The target is the DNA/RNA nuclease SfsA from a Candidatus Bathyarchaeota archaeon.

Target sequence: MEEELINGLVGYRIIRENIRPGGSNVRLDFLLVDDGNSLYLEVKSVTHVVDGFALFPDAPTLRGKRQLLEMLKLLKDGFEAGLMFSVQRPDATYIKPNCDVDPGFANLLWVSVEKGLKIFTLKAAFAPQKNAVIIWPNEPPFSLQ

Starting minibinder: MRRAREYLEHIEPRREGGRVAYPIPIEDLPEFFRALEEEIRREGRSLSSILFALLINYLRRRR

Here is the predicted structure of the unmutated complex.
């Protein structure tokens, strides 16, 4: 059985970290490649959970909006781009934008997904009873609503 | 322990029903968390970006 831990990233490898695409003033976390496909990826940690909903951001985020705008330019230029929400709360059952805190980010994210931005998720926690860091790939599910 | 990421890269993870577990011996826990906190503070990296890189590198090594 093929090991597909993160849906949509099978075969990709990291070739750069903390990269400024095309000399831009915006940094993204990773550049990944798979056979001539280049994917720019930003990873956002999410620790704010209300009633099982992980919400990003927990405060207005100019940096997050600038990163989304840069990723839209990359998509227009024929690259792939993605945003990963890494949810650090095991009690989260969904991840969605925090429209109350930053409606501008939420709207820009919606536009970005419409233009082809890929969304990835993982959940992670330290489990003291097992003395282990546990990762749940592809959790929680992402919702624009 | 120099860097938490390098420490985890030498641990063989276990697959448990769609989850991935990195076991850390009890004797290593205090230094592991100290190294992790320092790495996050010094380099501005998140735990999330460290964990993502670990998963991608694990998949590549297993090919």
């Amino acid at each position: 059985m093929e090991e597909e831990l993160i849906n949509g990233l099978v075969g990709y490898r990291i070739i750069r970290e903390n990269i400024r695409p095309g000399g831009s003033n915006v940094r993204l976390d990773f550049l990944l490649v798979d056979d001539g496909n280049s994917l720019y990826l930003e990873v956002k940690s999410v620790t704010h959970v209300v009633d099982g909903f992980a919400l990003f951001p927990d405060a207005p985020t100019l940096r997050g909006k600038r990163q989304l705008l840069e990723m839209l330019k990359l998509l227009k230029d024929g690259f792939e781009a993605g945003l990963m929400f890494s949810v650090q709360r095991p009690d989260a059952t969904y991840i969605k934008p925090n429209c109350d805190v930053d409606p501008g980010f939420a709207n820009l994210l919606w536009v970005s997904v419409e233009k082809g931005l890929k969304i990835f998720t993982l959940k992670a926690a330290f489990a003291p009873q097992k003395n282990a860091v546990i990762i749940w790939p592809n959790e929680p599910p992402f919702s624009l609503q | 322990m120099r860097r938490a990421r390098e420490y985890l890269e030498h641990i063989e993870p276990r697959r448990e029903g769609g989850r991935v577990a990195y076991p850390i011996p009890i004797e290593d826990l205090p230094e592991f968390f100290r190294a992790l906190e320092e790495e996050i503070r010094r380099e501005g990296r998140s735990l999330s970006s460290i964990l993502f890189a670990l998963l991608i590198n694990y998949l590549r090594r297993r090919r």

All structures and changes in binding described here are computed predictions, and none has been confirmed by measurement.

Round 1 tries L47N, which is predicted to diminish binding. The binder's Leu47, in its third helix, only grazes target Gln88, and the asparagine variant has no reliable pose. So faint a contact does not explain the loss, though asparagine may support the helix less well. The starting design remains the running best.

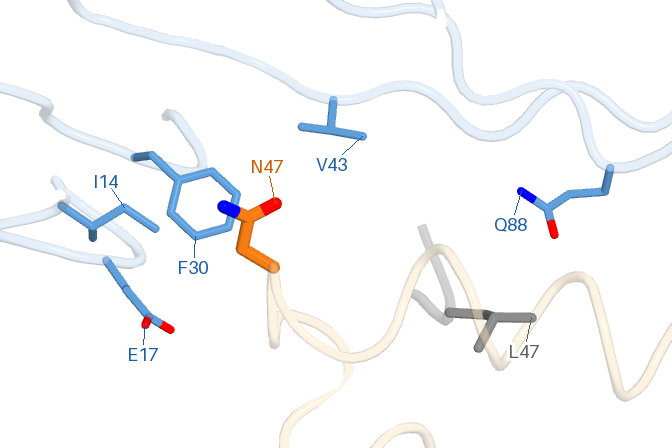
L47N laid onto the earlier pose near target Phe30, Val43 and Gln88, with the old side chain gray, the new one orange and target residues blue. Only one of the repeated predictions is pictured each time, with dashes for its possible hydrogen bonds; some don't hold up in repeat predictions, and the text doesn't count them.

In round 2, I24Y+S48N is predicted to bind far worse and is dropped. Binder Ile24, in a loop, forms a backbone hydrogen bond with target Asn131, while Ser48, in the third helix, hydrogen-bonds to target Ser45, Ser86 and Gln88. The variant cannot be placed with confidence. Either larger side chain could crowd its site.

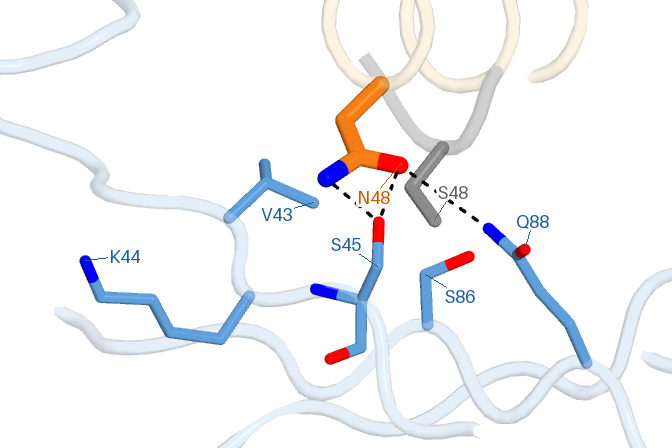
S48N with target Ser45, Ser86 and Gln88.

Round 3, S48D+I56M, leaves predicted binding about level, so neither substitution is kept. Binder Asp48 preserves the serine's hydrogen bonds and fits more closely against target Ser86 and Gln88. Farther along the helix, Met56 retains the isoleucine's contacts with target Leu9 and Ile14 and also reaches Tyr12.

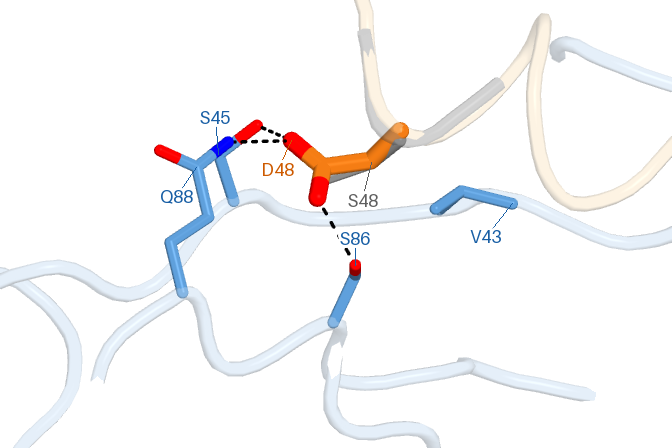
S48D with target Val43, Ser45, Ser86 and Gln88.

The calculation disfavors round 4, F32Y+Y58F. Binder position 32, in the second helix, just brushes target Val133 with either ring. Tyr58, in the third helix, rests on target Leu5, whereas Phe58 finds no lasting partner. That loss may outweigh new contacts from binder Val20 and Leu59 to target Glu4, but the added hydroxyl at 32 could also be responsible.

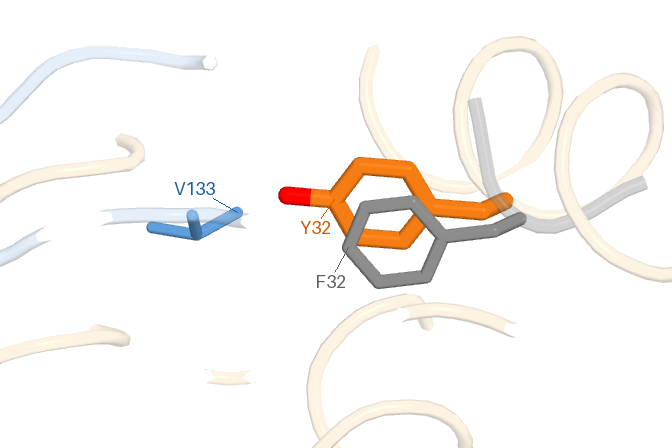
F32Y beside target Val133.

L51K, in round 5, is expected to hurt. Binder Leu51 lies in the third helix against target Val133 and Ile135, and with lysine there the model finds no dependable pose. A charged group is probably costly to bury against these nonpolar strand residues.

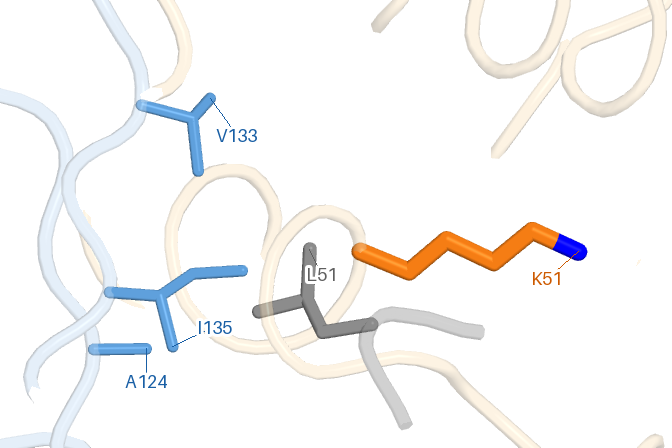
L51K laid onto the earlier pose, with target Ala124, Val133 and Ile135.

With S48L in round 6, the design is less likely to bind, by the model. The binder's leucine nestles against target Ser86, Val87, Leu122 and Ala124 but gives up the serine's hydrogen bonds to Ser45, Ser86 and Gln88. Nonpolar contact seems a poor exchange for satisfying this polar cluster, and the serine stays.

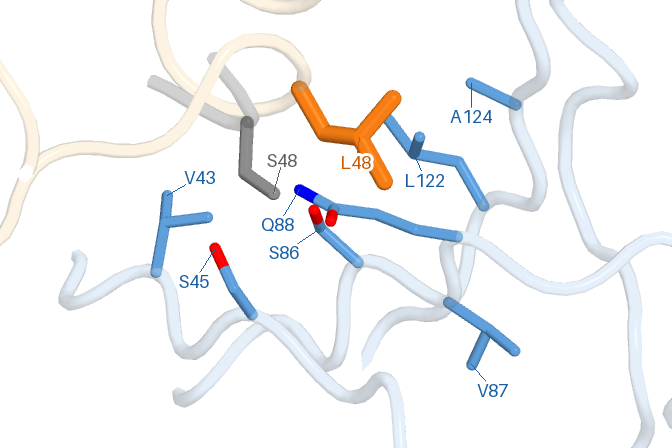
S48L among target Ser45, Ser86, Val87, Gln88, Leu122 and Ala124.

Round 7 brings R19L+L47V, which is predicted to diminish binding sharply. Binder Arg19, on the second strand, lies across target Ile134 and Trp136, despite the nearby positive charge of Lys130. No trustworthy pose emerges for the variant. Leucine may lack arginine's reach, or valine may weaken the helix at 47; the two effects cannot be separated.

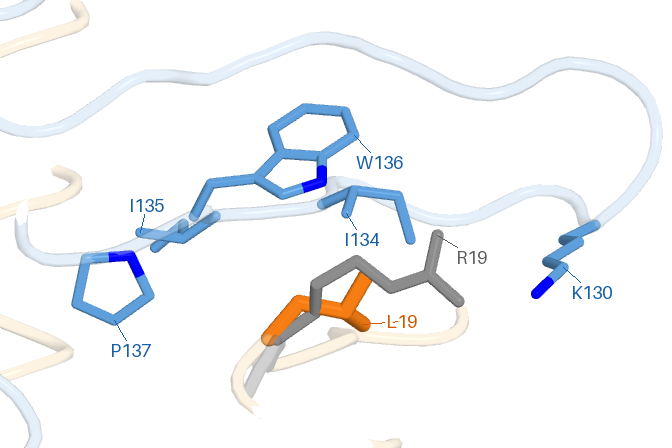
R19L with target Lys130, Ile134 and Trp136.

R5N+L51K is predicted to bind worse in round 8, and its pose is uncertain. It removes the charge with which Arg5, in the binder's first helix, pairs with target Glu17. Since L51K is already disfavored alone, this says little about the value of that salt bridge.

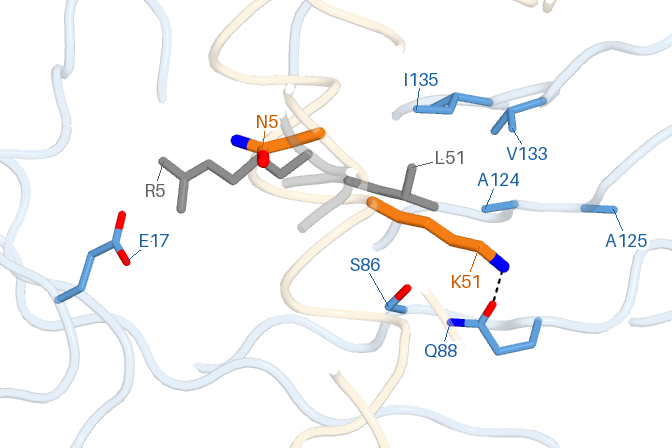
R5N+L51K with target Glu17, Val133 and Ile135.

Round 9 takes I56M alone, which is predicted to boost binding and becomes the running best. The binder's Ile56 touches target Leu9 and Ile14, while Met56 touches Tyr12 and Ile14. The longer, flexible side chain may fit this hydrophobic patch better. Why the gain does not show alongside S48D in round 3 is unclear from the contacts.

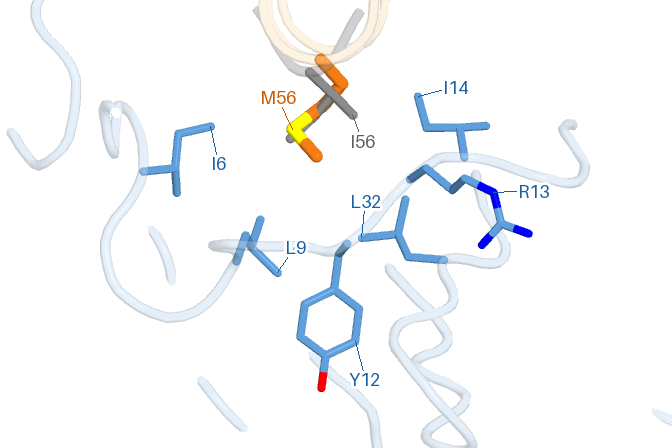
I56M with target Leu9, Tyr12 and Ile14.

In round 10, R19K+I24V is expected to hurt relative to the new running best. Binder Lys19 still lies on target Ile134 and Trp136, now without the close approach to Lys130, and Val24 keeps the backbone hydrogen bond to Asn131. These contacts offer no clear reason for the decline.

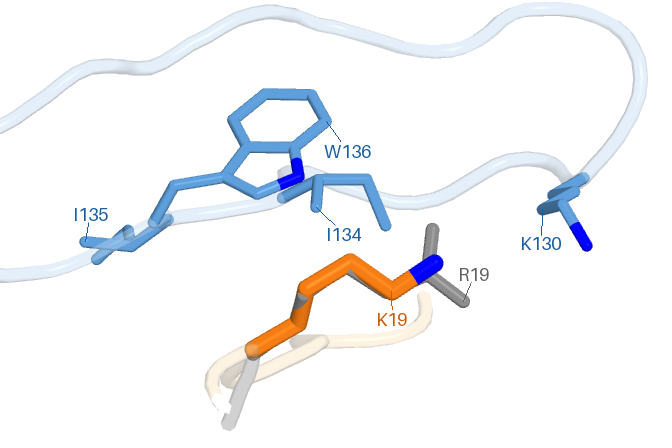
R19K with target Lys130, Ile134 and Trp136.

Round 11, Y22F+L55Y, is favored by the calculation and is carried forward. On the binder's second strand, Phe22 keeps the tyrosine's backbone hydrogen bond to target Val133 and its contact with Ile135. In the third helix, Leu55 only skims target Leu5 and Ile135 in the running best, whereas Tyr55 lies against Glu4, Ile6, Ile135 and Pro137 and hydrogen-bonds to the Glu4 backbone. Binder Arg15 also gains a salt bridge with Glu4. Tyr55 is the likelier source of the gain, apparently by securing the target's N-terminal loop, though it is not tested alone.

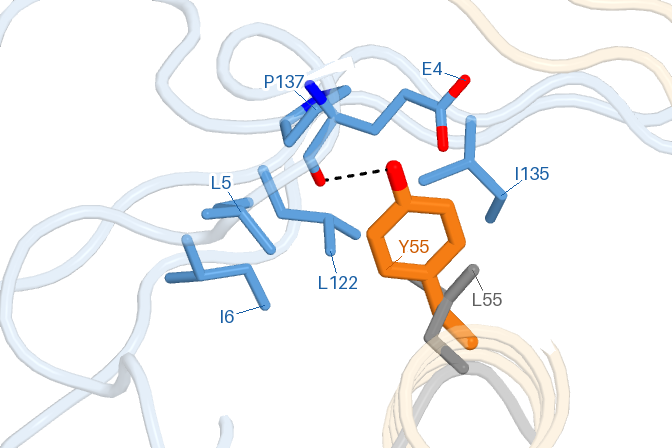
L55Y with target Glu4, Ile6, Ile135 and Pro137.

With L51Y in round 12, the design is predicted to bind better and takes over as the running best. By now binder Leu51 makes only glancing contact with target Ala124, Val133 and Ile135, while Tyr51 settles onto Ala124 and Val133. An uncharged ring plausibly fills space that leucine leaves open, without the burial cost suspected for lysine.

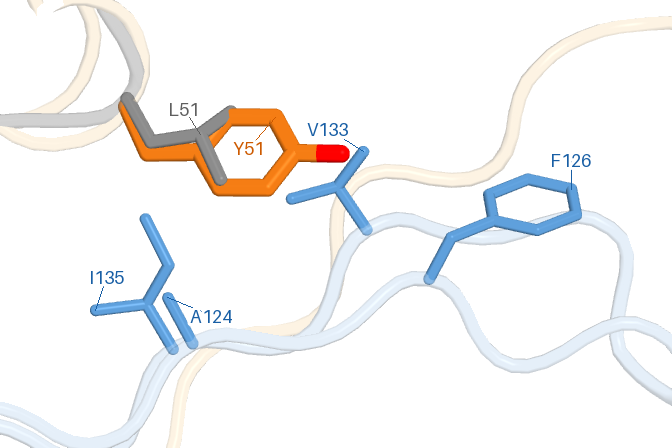
L51Y with target Ala124, Phe126, Val133 and Ile135.

A21V+P23E, in round 13, is expected to help, and both substitutions are kept. These positions on the binder's second strand only brush the target's Asn131 to Ile134 stretch, before and after. Elsewhere, binder Ile24 closes on target Asn131, Phe32 reaches Phe126, and Tyr55 adds a hydrogen bond to the Ile6 backbone, while contacts with Phe30 thin out. The benefit may be indirect, since both valine and the removal of a proline tend to suit a strand.

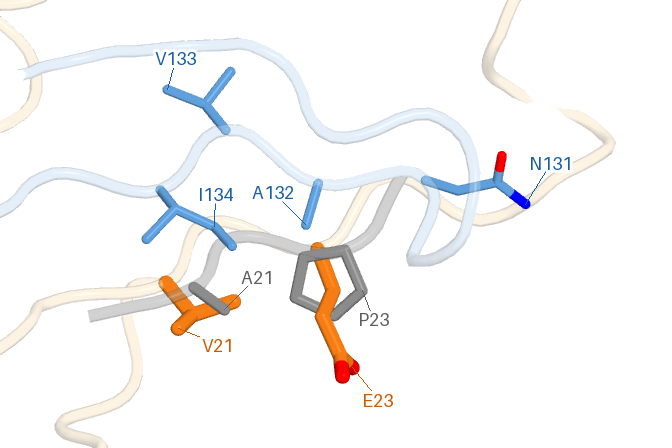
A21V+P23E along target Asn131, Ala132, Val133 and Ile134.

Round 14 tries G18D+E38R, and the variant is less likely to bind, by the model. Gly18, in the binder's hairpin loop, sits lightly by target Glu3, Glu4 and Pro137, and Asp18 brings a negative charge close to Glu139. Position 38, in the second helix, has no stable target contact either way. Repulsion or lost glycine flexibility could be the cause, though E38R may contribute.

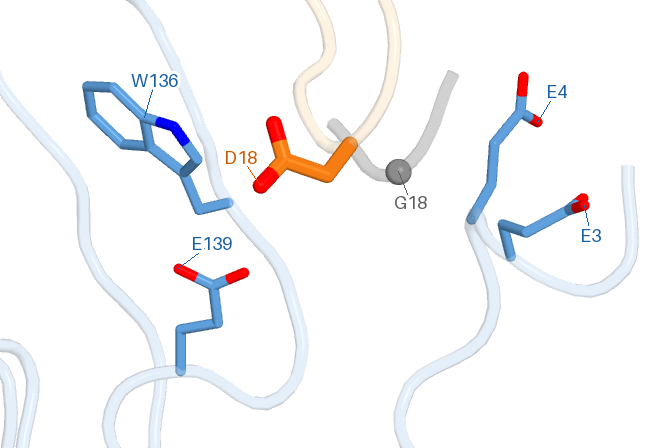
G18D with target Glu3, Glu4, Trp136 and Glu139.

S49A makes no appreciable predicted difference in round 15 and is not adopted. Serine and alanine at this spot in the binder's third helix both rest on target Phe30, so the hydroxyl appears dispensable.

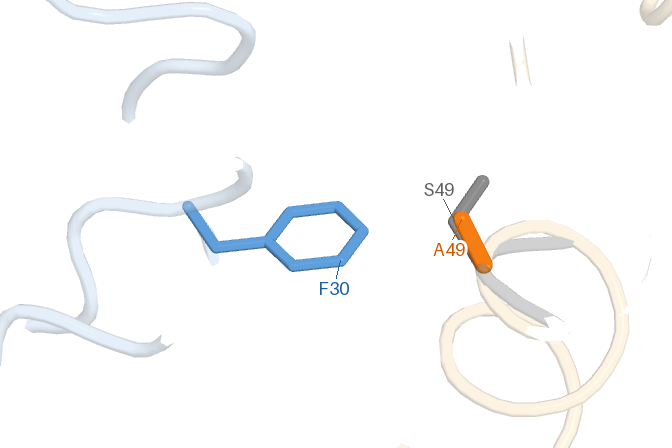
S49A beside target Phe30.

The calculation disfavors G18D+R45M in round 16. Binder Asp18 again approaches target Glu139. Met45, in the loop before the third helix, trades the arginine's salt bridge with target Glu17 for contact with Phe30, while binder Arg3 pairs with Glu17. Both substitutions are plausible liabilities.

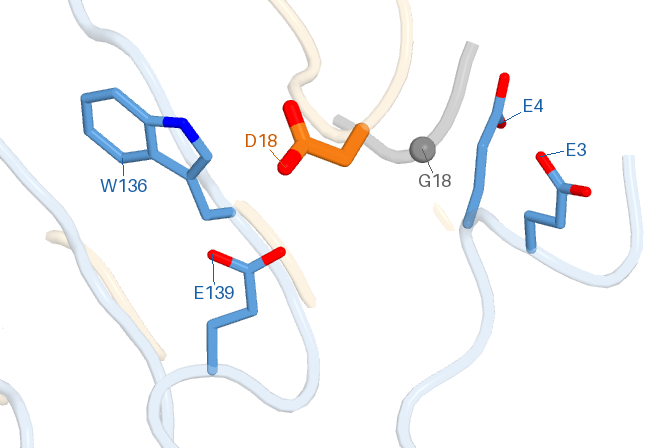
G18D near target Glu3, Glu4 and Glu139.

In round 17, S48D alone is predicted to bind about as well as the running best, which stands. Binder Asp48 again holds the hydrogen bonds to target Ser45, Ser86 and Gln88, although Phe52 loses touch with target Ile14 and Leu32. Set beside S48L, this suggests that the hydrogen bonds matter here and that a negative charge brings no net gain.

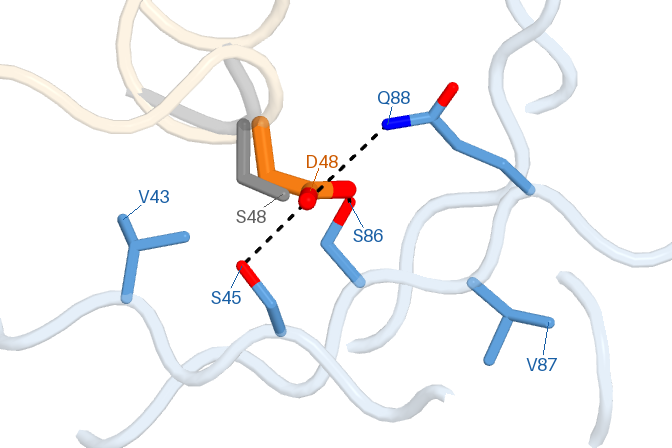
S48D with target Ser45, Ser86, Val87 and Gln88.

F32W+Y55L, in round 18, is expected to hurt badly. Binder Trp32 loses the phenylalanine's hold on target Phe126 and Val133. Leu55 still touches target Ile6, Ile135 and Pro137 but cannot hydrogen-bond to the Glu4 and Ile6 backbone, and the salt bridge from binder Arg15 to Glu4 disappears too. This fits a role for the tyrosine hydroxyl, but the oversized ring at 32 may share the blame.

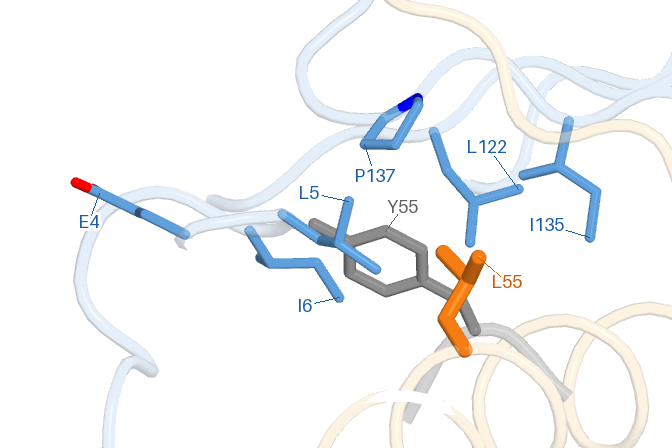
Y55L with target Glu4, Ile6, Ile135 and Pro137.

Round 19 tries R45N, which is predicted to diminish binding. Binder Asn45 hydrogen-bonds to target Asn18 in place of the arginine's salt bridge with Glu17. Binder Arg3 picks up Glu17, but Ile24, Phe32 and Tyr55 lose the contacts they gained in round 13. Arg45 may therefore help hold the whole binder in position.

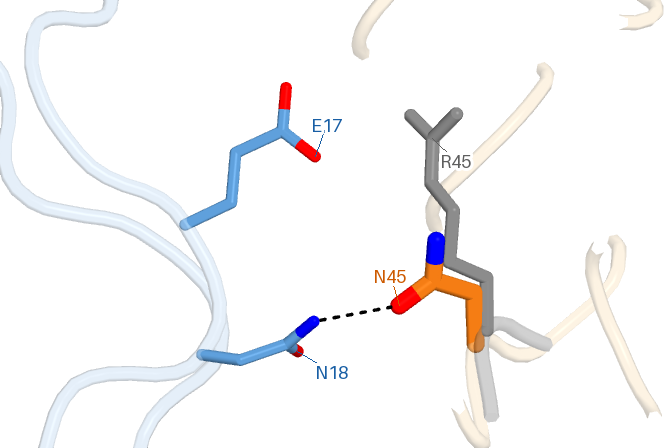
R45N with target Glu17 and Asn18.

The overall best is the design from round 13, carrying A21V+Y22F+P23E+L51Y+L55Y+I56M. It has a confidently modelled interface and is predicted to bind far better than the start.

Final sequence: MRRAREYLEHIEPRREGGRVVFEIPIEDLPEFFRALEEEIRREGRSLSSIYFALYMNYLRRRR

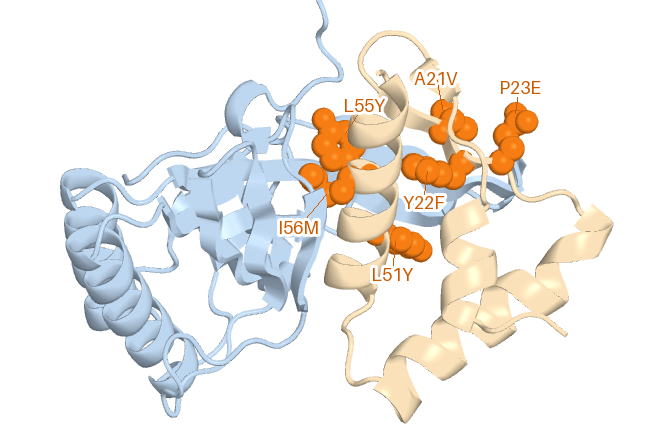
The whole final complex, with the target pale blue, the binder pale orange and side chains that differ from the start as orange spheres.

Against this target, the predictions favor a binder that pairs a strand with the target's edge and lays a helix across its hydrophobic face. Binder Val20, Phe22 and Ile24 make backbone hydrogen bonds to target Ile135, Val133 and Asn131, and strand-friendly neighbors at 21 and 23 appear to help. Binder Phe52, never varied, sits at the center, among target Leu9, Ile14, Phe30, Leu32, Leu41, Val43 and Met84. Around it, the model prefers an uncharged aromatic ring at 51, a flexible methionine at 56 and, probably, a tyrosine at 55 whose hydroxyl reaches the target's N-terminal backbone. Binder Leu29, Phe32 and Phe33 cover target Phe126.

At the polar margins, the predictions favor a small hydrogen-bonding residue at binder position 48, either serine or aspartate, and arginine at 45 facing target Glu17. Position 49 accepts serine or alanine. The substitutions to avoid, by the calculation, are lysine at 51, leucine at 48 and asparagine at 45 or 47. Aspartate at 18, larger rings at 32 and replacements for Arg19 or Ile24 also look unfavorable, although each appears only in combination with another substitution.